The binder covers a mostly flat face of a fimbrial protein from Enterobacterales. This surface is made of beta strands and adjoining loops, with hydrophobic side chains lying among polar and charged ones.

Target sequence: MMKTVLKATLITALITGPVLAADGNGKVQLSDLHFATAANGLQQIEGTGTNVSGGPVKTVIVKFNLLQNGAVIGNTAAMAENLEPGQQWKLQAPYDSITNKPDSFKVTELTVFNN

Starting binder, a 66-residue minibinder: LEFFEAFLRALRGGSRRGFREALSIFIELVDAAESSSSDGDPDEYLALARLLYRRLLRFRESARKD

Modelled complex:
């Protein structure tokens, strides 16, 4: 039983998912967060965001730490705008894959701007 | 705002350095927007962050000779 609670890592991340780690605020839920290579070759964190606030959301910012062997080696963020109630969007957080060779990530902040 | 246009130009050129710099500035703008949310005026930071973010997503690291 490793660090199951660590950032919903091996066990916690698979069991609890990013929703618990990212959204105690009740407005936006994140799911299926993972590393990916976009079609243009860019390394990024991908996932799905859902506006669950019951109303329109102007802007969402999700911030991530990039980790290597448990140590923070960088950060990135994703942004979404103009989300209707219930709207899902594809979350993308690009990062510098030349300098940063992360093996995991952690959501550090989720901020919603309603106005 | 003039330096901001220079960053956008560098990012369109496909340089790795331009990508890193634009990403750093994007994070700074996000941080500034979050810090100003308590006084209710993050809109300028968010607008600039949005421009950089859209370019970061469309970045094409290339050997293009543009």
């Amino acid at each position: 039983m490793m660090k199951t609670v660590l950032k919903a890592t091996l066990i916690t991340a698979l069991i609890t998912g990013p929703v618990l780690a990212a959204d105690g605020n009740g407005k936006v839920q994140l799911s299926d967060l993972h590393f990916a290579t976009a079609a243009n070759g860019l390394q990024q964190i991908e996932g799905t965001g859902t506006n669950v606030s019951g109303g329109p959301v102007k802007t969402v910012i999700v911030k991530f730490n990039l980790l290597q062997n448990g140590a923070v080696i960088g950060n990135t963020a994703a942004m979404a705008e103009n989300l209707e109630p219930g709207q899902q969007w594809k979350l993308q957080a690009p990062y510098d894959s030349i300098t940063n060779k992360p093996d995991s990530f952690k959501v550090t902040e989720l901020t919603v701007f309603n106005n | 705002l003039e330096f901001f246009e220079a960053f956008l130009r560098a990012l369109r050129g496909g340089s790795r350095r331009g990508f890193r710099e634009a990403l750093s500035i994007f994070i700074e703008l996000v941080d500034a927007a979050e810090s100003s949310s308590s006084d209710g005026d993050p809109d300028e930071y968010l607008a600039l962050a949005r421009l950089l973010y859209r370019r970061l997503l469309r970045f094409r690291e290339s050997a293009r000779k543009d």

The binder's second and third helices lie against the target. All structures and binding effects described here are calculated, and none is measured. Each candidate is compared with the parent, the best design so far, and its substitutions are carried forward only if it becomes the new parent. Residues belong to the binder unless identified as the target's.

## Candidate 1

Ala6Arg + Leu8Arg + Ile27Met. Ala6 and Leu8, in helix 1, have no lasting contact with the target, while Ile27 in helix 2 rests on target Thr76 and Ala77.

The combination is predicted to strengthen binding and becomes the parent. Met27 keeps the same partners, neither new arginine engages the target, and Arg20 gains a hydrogen bond to target Thr99. Flexible methionine may fit the strand better, but the contacts do not single out a cause.

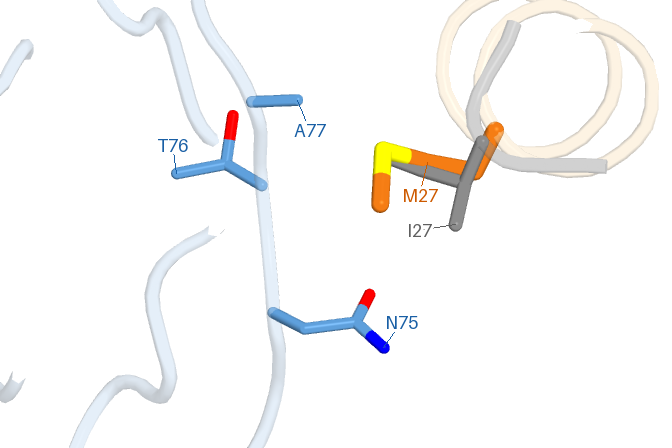
Ile27Met beside target Asn75, Thr76 and Ala77, with the old side chain gray, the new one orange and target residues blue. The close-ups each come from a single predicted structure, whose polar contacts are dashed; the description keeps to bonds found in a majority of the models.

## Candidate 2

Arg9Glu + Phe19Tyr + Phe26Tyr + Ala63Leu. In helix 2, Phe19 touches target Leu42 and Pro94 through Asp96, and Phe26 covers target Ala77 and Met79. Arg9 and the tail residue Ala63 have no regular partners.

These substitutions are predicted to strengthen binding, and all four are carried forward. Tyr26 keeps its packing and adds a hydrogen bond to the backbone of target Ala77. Leu63 meets target Leu42 and makes a backbone hydrogen bond with target Asn40. Tyr19 retains only target Leu42, Leu23 picks up target Pro94 and Asp96, and Glu9 stays clear. The added hydrogen bonds and leucine packing plausibly share the credit.

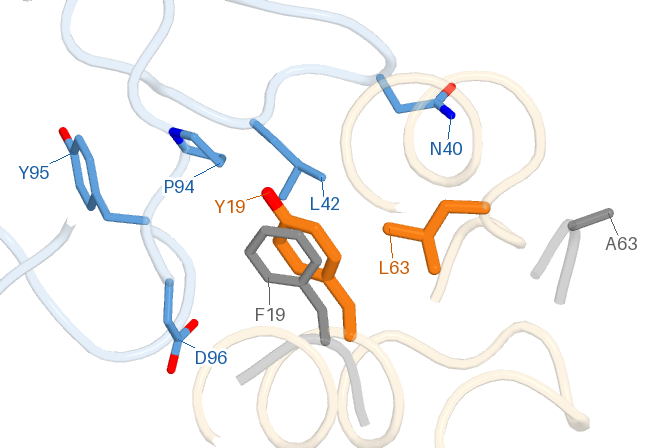
Phe19Tyr and Ala63Leu with target Asn40, Leu42, Pro94, Tyr95 and Asp96.

## Candidate 3

Asp31Asn + Glu34Ile + Ser37Thr, all in helix 2. Both acids form salt bridges with target Lys63, and Glu34 also touches target Ile61 and sits near the like-charged target Glu109. Ser37 contacts target Phe113.

Predicted binding is essentially unchanged, so the parent stays. Asn31 hydrogen-bonds to target Lys63, Ile34 lies against target Ile61, Lys63 and Glu109, and Thr37 loses contact. Added packing and relief of repulsion may offset the lost salt bridges.

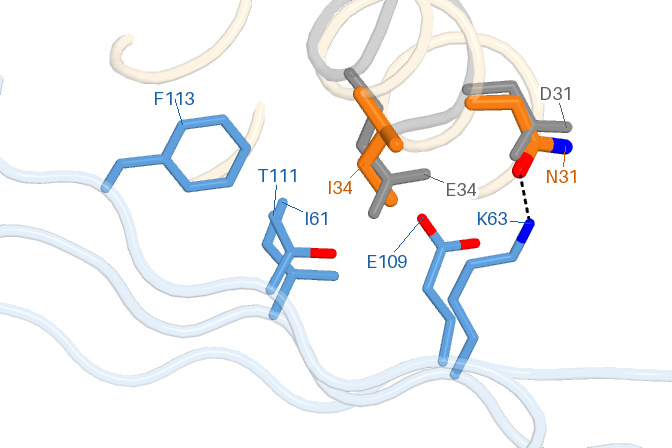
Glu34Ile and Asp31Asn near target Ile61, Lys63 and Glu109.

## Candidate 4

Gly40His + Arg50Leu + Tyr53Asn + Arg54His. The loop residue Gly40 grazes target Asn115. In helix 3, Arg50 and Arg54 form salt bridges with target Glu81, and Arg50 also touches target Met79 and hydrogen-bonds to target Thr59 and Asn115. Tyr53 covers target Ala78 and Met79 and hydrogen-bonds to the backbone of target Gln92.

The set is predicted to weaken binding greatly. Leu50 still packs around target Met79, but Asn53 hardly reaches the surface and neither histidine holds a contact. Losing both salt bridges along with the aromatic ring is the likely cost.

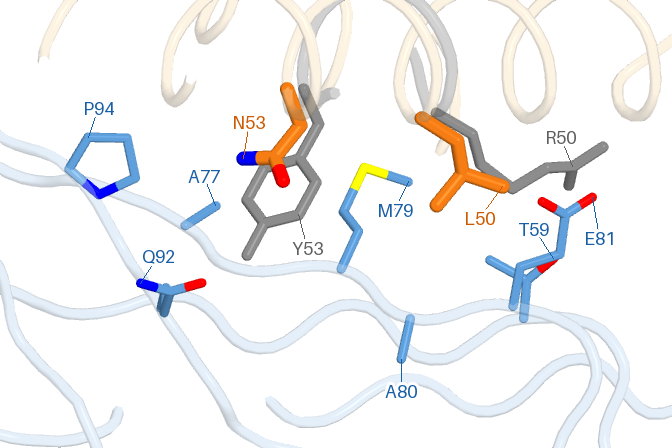
Arg50Leu and Tyr53Asn with target Thr59, Met79, Glu81 and Gln92.

## Candidate 5

Arg16Trp + Arg54Lys + Arg60Asn. Arg16 in helix 2 touches target Ile98 and hydrogen-bonds to the backbone of target Asn40. Arg54 pairs with target Glu81. Arg60 in helix 3 rests on target Leu42 and hydrogen-bonds with target Asn40 and Gln44.

The changes are predicted to weaken binding. Trp16 keeps only target Ile98, and Lys54 scarcely reaches the glutamate. Asn60 forms hydrogen bonds with target Ala39, Asn40 and Gln44 but leaves target Leu42. These new bonds apparently cannot replace what the longer arginines provide.

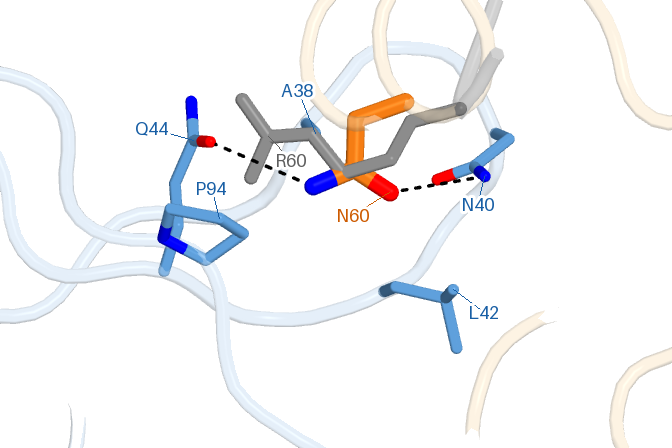
Arg60Asn near target Ala38, Asn40, Leu42 and Gln44, with the old binder laid onto the new pose.

## Candidate 6

Tyr19Asn + Arg50Val + Tyr53Phe + Leu57Pro. Tyr19 touches target Leu42, Arg50 pairs with target Glu81, and Tyr53 bonds to the backbone of target Gln92. Leu57 in helix 3 sits on target Gln92 and Pro94.

Predicted binding is far weaker, and no reliable complex emerges. Valine cannot form a salt bridge, phenylalanine lacks the hydroxyl, and proline probably distorts helix 3. Their separate effects remain unknown.

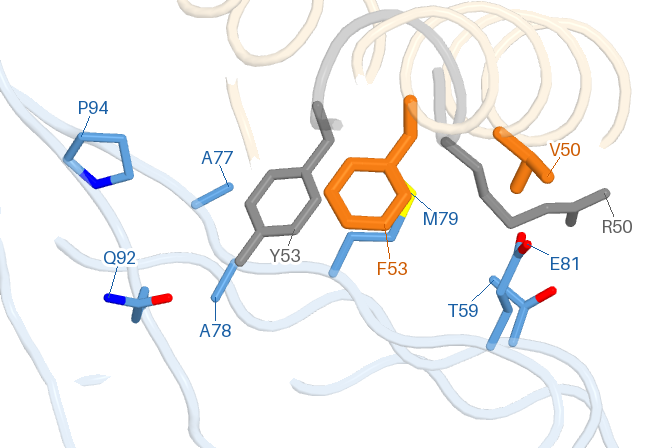
Tyr53Phe and Arg50Val with target Met79, Glu81 and Gln92.

## Candidate 7

Arg20Met + Met27Gln + Arg54Leu. Arg20 in helix 2 lies on target Asp96 and hydrogen-bonds to target Thr99. Met27 covers target Thr76 and Ala77, and Arg54 pairs with target Glu81.

Together they are predicted to weaken binding sharply. Met20 touches target Asp96 and Ile98, Gln27 trades its packing for a hydrogen bond to the backbone of target Asn75, and Leu54 only brushes the glutamate. Removing positive charge beside two target acids probably contributes.

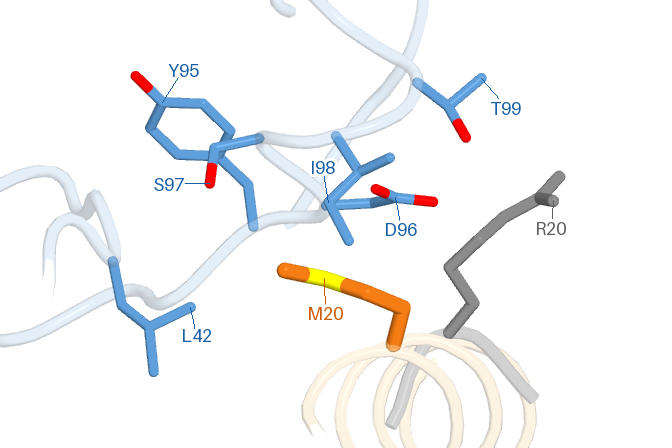
Arg20Met among target Asp96, Ile98 and Thr99.

## Candidate 8

Tyr19Gln + Glu34Lys + Ala49Tyr + Arg54Val. Tyr19 contacts target Leu42, and Ala49 in helix 3 sits against target Met79. Glu34 and Arg54 pair with target Lys63 and Glu81, respectively.

A large loss of binding is predicted, with the binder's placement uncertain. Lys34 would face another lysine, Val54 cannot pair with an acid, and Tyr49 may be too bulky for alanine's space.

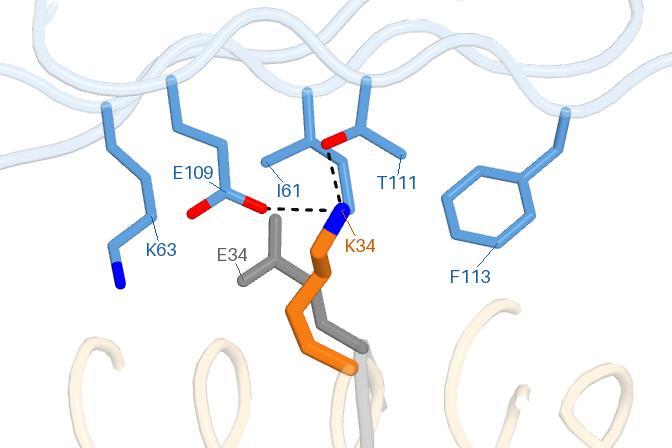
Glu34Lys near target Ile61, Lys63 and Glu109.

## Candidate 9

Ser37Asp + Leu51Glu + Tyr53His + Arg60Ile. Ser37 touches target Phe113, while Leu51 in helix 3 has no partner. Tyr53 spans target Ala78, Met79 and Gln92, and Arg60 meets target Asn40, Leu42 and Gln44.

This candidate is predicted to weaken binding. His53 keeps target Met79 and the backbone bond to target Gln92 but loses target Ala78. Ile60 packs against target Ala38, Leu42 and Gln44 and makes backbone hydrogen bonds, though the bond to Gln44 disappears. Neither new acid engages. Tyr26 also leaves target Met79, so looser central packing may be responsible.

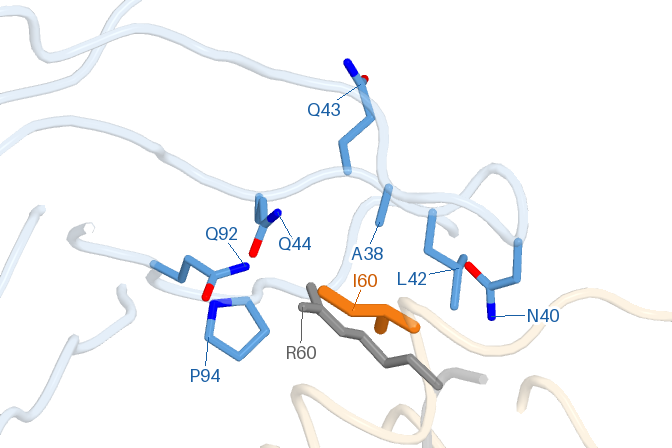
Arg60Ile beside target Ala38, Asn40, Leu42 and Gln44.

## Candidate 10

Arg20His + Leu46Met + Tyr53Ile. Arg20 contacts target Asp96 and Thr99. Leu46 in helix 3 rests on target Thr59, Phe113 and Asn115, and Tyr53 on target Ala78 and Met79.

Binding is expected to weaken substantially. His20 touches target Asp96 and Ile98 without bonding to Thr99, and Met46 shifts to target Ile61, Met79 and Phe113. Ile53 touches only target Pro94, which suggests that hydrophobicity alone cannot replace tyrosine's reach and hydrogen bond.

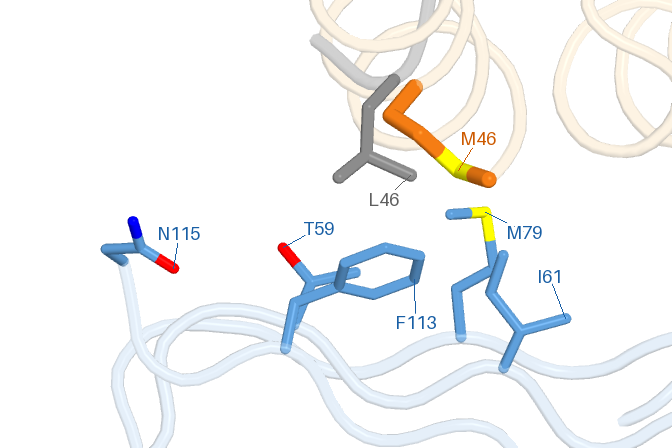
Leu46Met among target Thr59, Ile61, Met79 and Phe113.

## Candidate 11

Arg16Phe + Asp31Pro + Asp43Asn + Arg60Asn. Arg16 contacts target Asn40 and Ile98, Asp31 pairs with target Lys63, and the loop residue Asp43 grazes target Asn115. Arg60 meets target Asn40, Leu42 and Gln44.

The prediction is weaker binding. Phe16 packs on target Leu42 and Ile98 but loses the hydrogen bond, Asn60 again bonds around target Asn40, and Pro31 and Asn43 hold no contacts. Since candidate 3 tolerates losing the salt bridge at 31, proline's strain on helix 2 or the arginine replacements seem likelier causes.

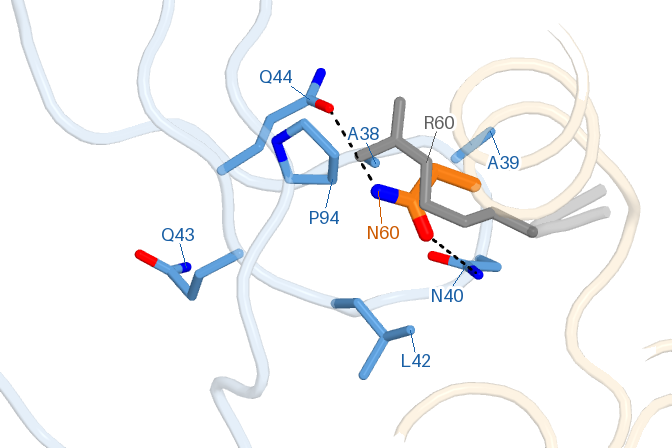
Arg60Asn with target Ala39, Asn40, Leu42 and Gln44.

## Candidate 12

Arg16Ile + Tyr53Val + Arg54Trp + Arg60Glu. Arg16 and Arg60 both hydrogen-bond with target Asn40, Tyr53 covers target Met79, and Arg54 pairs with target Glu81.

The substitutions are predicted to weaken binding severely, and the model settles on no dependable arrangement. Stripping polar links from both contact helices while shrinking residue 53 probably leaves too little anchorage.

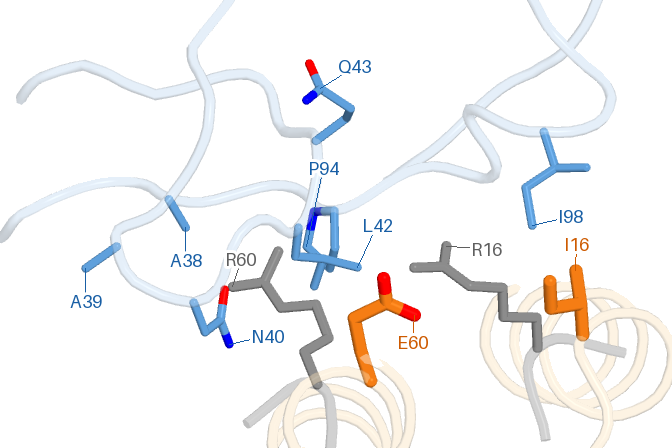
Arg60Glu and Arg16Ile near target Asn40, Leu42 and Ile98.

## Candidate 13

Tyr19Asn + Arg20Val + Tyr53Val + Arg60Asn. Tyr19 and Arg60 share target Leu42, Arg20 reaches target Asp96 and Thr99, and Tyr53 lies over target Ala78 and Met79.

Modelled binding falls steeply, leaving no trustworthy contacts to inspect. Every replacement is shorter, so the binder may no longer reach across these patches.

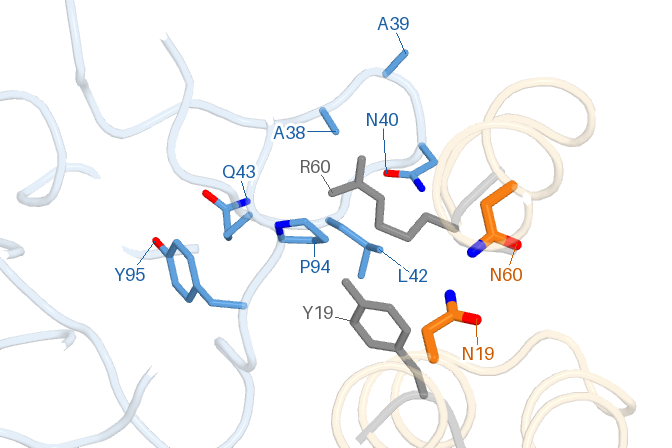
Arg60Asn and Tyr19Asn around target Asn40, Leu42 and Pro94.

## Candidate 14

Val30Ile + Ala49Val + Glu61Met. Val30 in helix 2 touches target Ile61, Ala49 touches target Met79, and Glu61 in helix 3 skims target Ala39 and Asn40.

No clear change in binding is predicted, and the parent is retained. Ile30 and Val49 keep their partners, while Met61 just brushes target Leu42 and Ile98. Modest hydrophobic growth seems to fit without adding much.

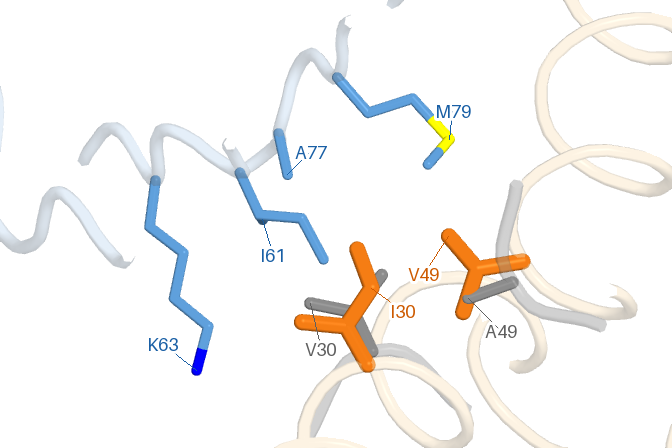
Val30Ile and Ala49Val against target Ile61 and Met79.

## Candidate 15

Ser37Thr + Ala49Phe + Leu57Asn. Ser37 contacts target Phe113, Ala49 target Met79, and Leu57 target Gln92 and Pro94.

The trio is predicted to weaken binding greatly and yields no convincing bound structure. Thr37 is tolerated in candidate 3, so suspicion falls on crowding by Phe49 or on a polar Asn57 facing the target's proline.

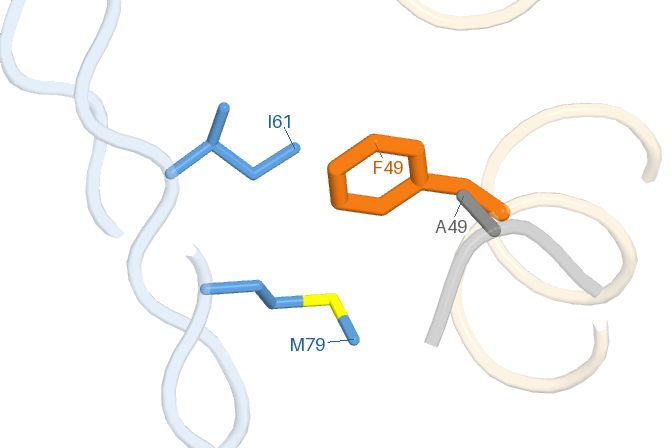
Ala49Phe beside target Ile61 and Met79.

## Candidate 16

Leu23Tyr + Glu34Asp + Tyr53Ala + Lys65Pro. Leu23 in helix 2 lies along target Pro94, Tyr95 and Asp96. Glu34 pairs with target Lys63, Tyr53 covers target Met79, and the tail residue Lys65 grazes target Asn40.

Much weaker binding is predicted, and the docking is unresolved. Ala53 would leave a gap while Tyr23 may crowd the neighbouring loop, though neither effect is isolated.

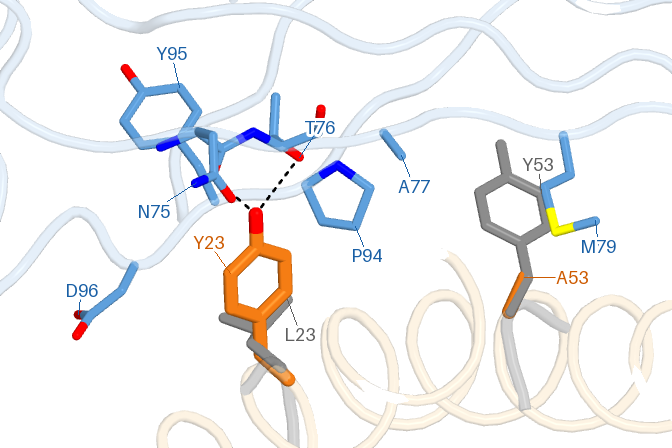
Leu23Tyr and Tyr53Ala with target Met79, Pro94, Tyr95 and Asp96.

## Candidate 17

Arg16Gln + Glu34Asp + Arg54Lys + Leu63Tyr. Arg16 contacts target Asn40 and Ile98, and Leu63 target Asn40 and Leu42. Glu34 and Arg54 pair with target Lys63 and Glu81.

These changes are predicted to weaken binding. Asp34 and Lys54 preserve both salt bridges, but Gln16 keeps only target Ile98, Tyr63 disengages, and Arg60 loses its hold on target Asn40, Leu42 and Gln44. Release of this edge of the interface is the likely explanation.

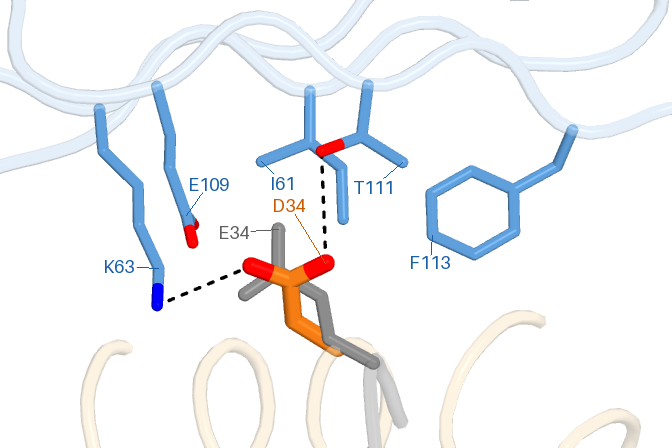
Glu34Asp near target Lys63, Glu109 and Thr111.

## Candidate 18

Ala49Asn + Leu57Phe + Arg60Ser, all in helix 3. Ala49 touches target Met79, Leu57 target Gln92 and Pro94, and Arg60 target Asn40, Leu42 and Gln44.

Predicted binding drops markedly, with no well-defined complex. Asn49 would put a polar group against methionine, Phe57 may overfill its site, and Ser60 lacks arginine's reach.

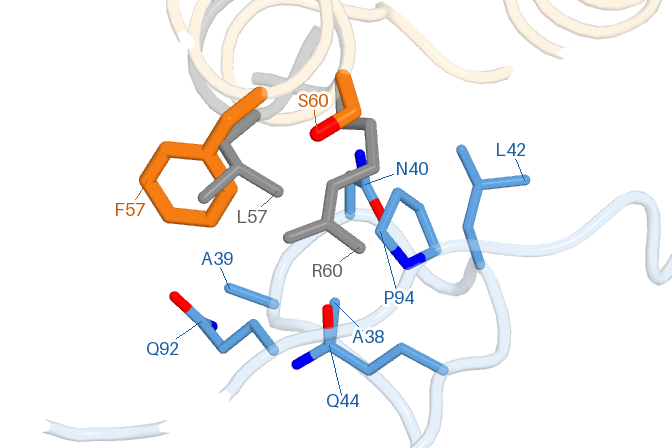
Arg60Ser and Leu57Phe near target Leu42, Gln44, Gln92 and Pro94.

## Candidate 19

Leu23Met + Leu46Val + Ala49Glu. Leu23 rests on target Pro94 through Asp96, Leu46 on target Thr59, Phe113 and Asn115, and Ala49 on target Met79.

The combination is predicted to weaken binding heavily, and the binder cannot be placed with confidence. Burying a charge against methionine is a plausible cause, perhaps compounded by the shorter Val46.

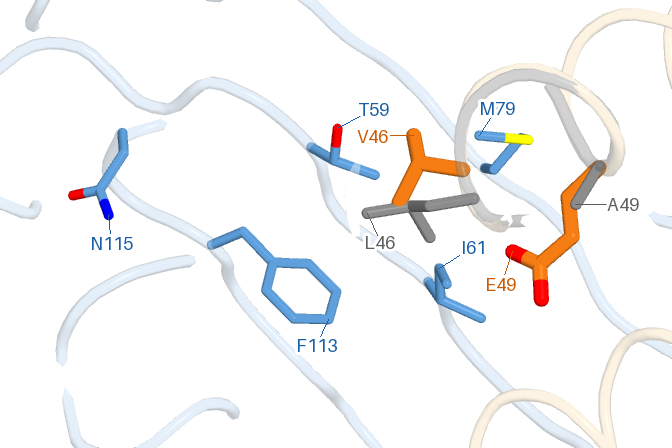
Leu46Val and Ala49Glu among target Thr59, Met79 and Phe113.

## The best design

Candidate 2 is the best overall: LEFFERFREALRGGSRRGYREALSIYMELVDAAESSSSDGDPDEYLALARLLYRRLLRFRESLRKD

It carries Ala6Arg + Leu8Arg + Arg9Glu + Phe19Tyr + Phe26Tyr + Ile27Met + Ala63Leu. It is predicted to bind far more strongly than the starting binder, through a confidently modelled interface.

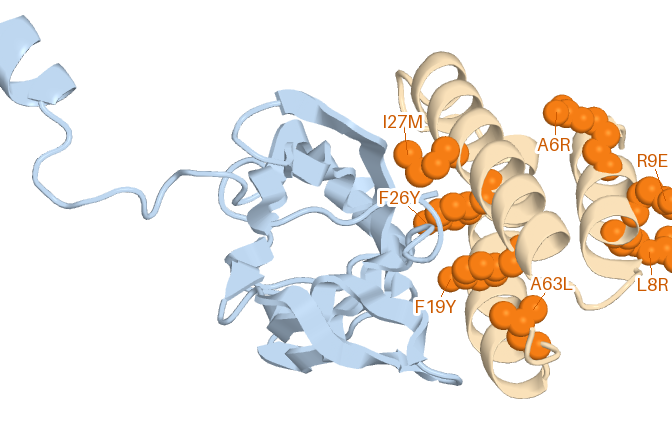
The whole final complex, with the target pale blue, the binder pale orange and side chains that differ from the start as orange spheres.

## What this target wants

Because substitutions arrive in groups, these preferences are inferences. The predictions favor close packing over target Ala77 through Met79, with Tyr26 and Tyr53 each adding a hydrogen bond to the target's backbone and Met27 alongside. Position 49 suits a small hydrophobic residue, alanine or valine, and position 30 accepts valine or isoleucine. Leucines at 23, 46 and 57 cover target Pro94 and Phe113.

Around this centre, the predictions favor Arg50 and Arg54 facing target Glu81, and Arg20 near target Asp96 and Thr99. Arg16, Tyr19, Arg60 and Leu63 hold the edge at target Asn40 and Leu42. The acids facing target Lys63 appear more negotiable, since Asn31 with Ile34 leaves predicted binding about level.

The predictions argue against replacing Tyr53 or the interface arginines, putting aromatic, polar or charged residues at 49, placing proline within the contact helices, and loosening the contacts around target Leu42.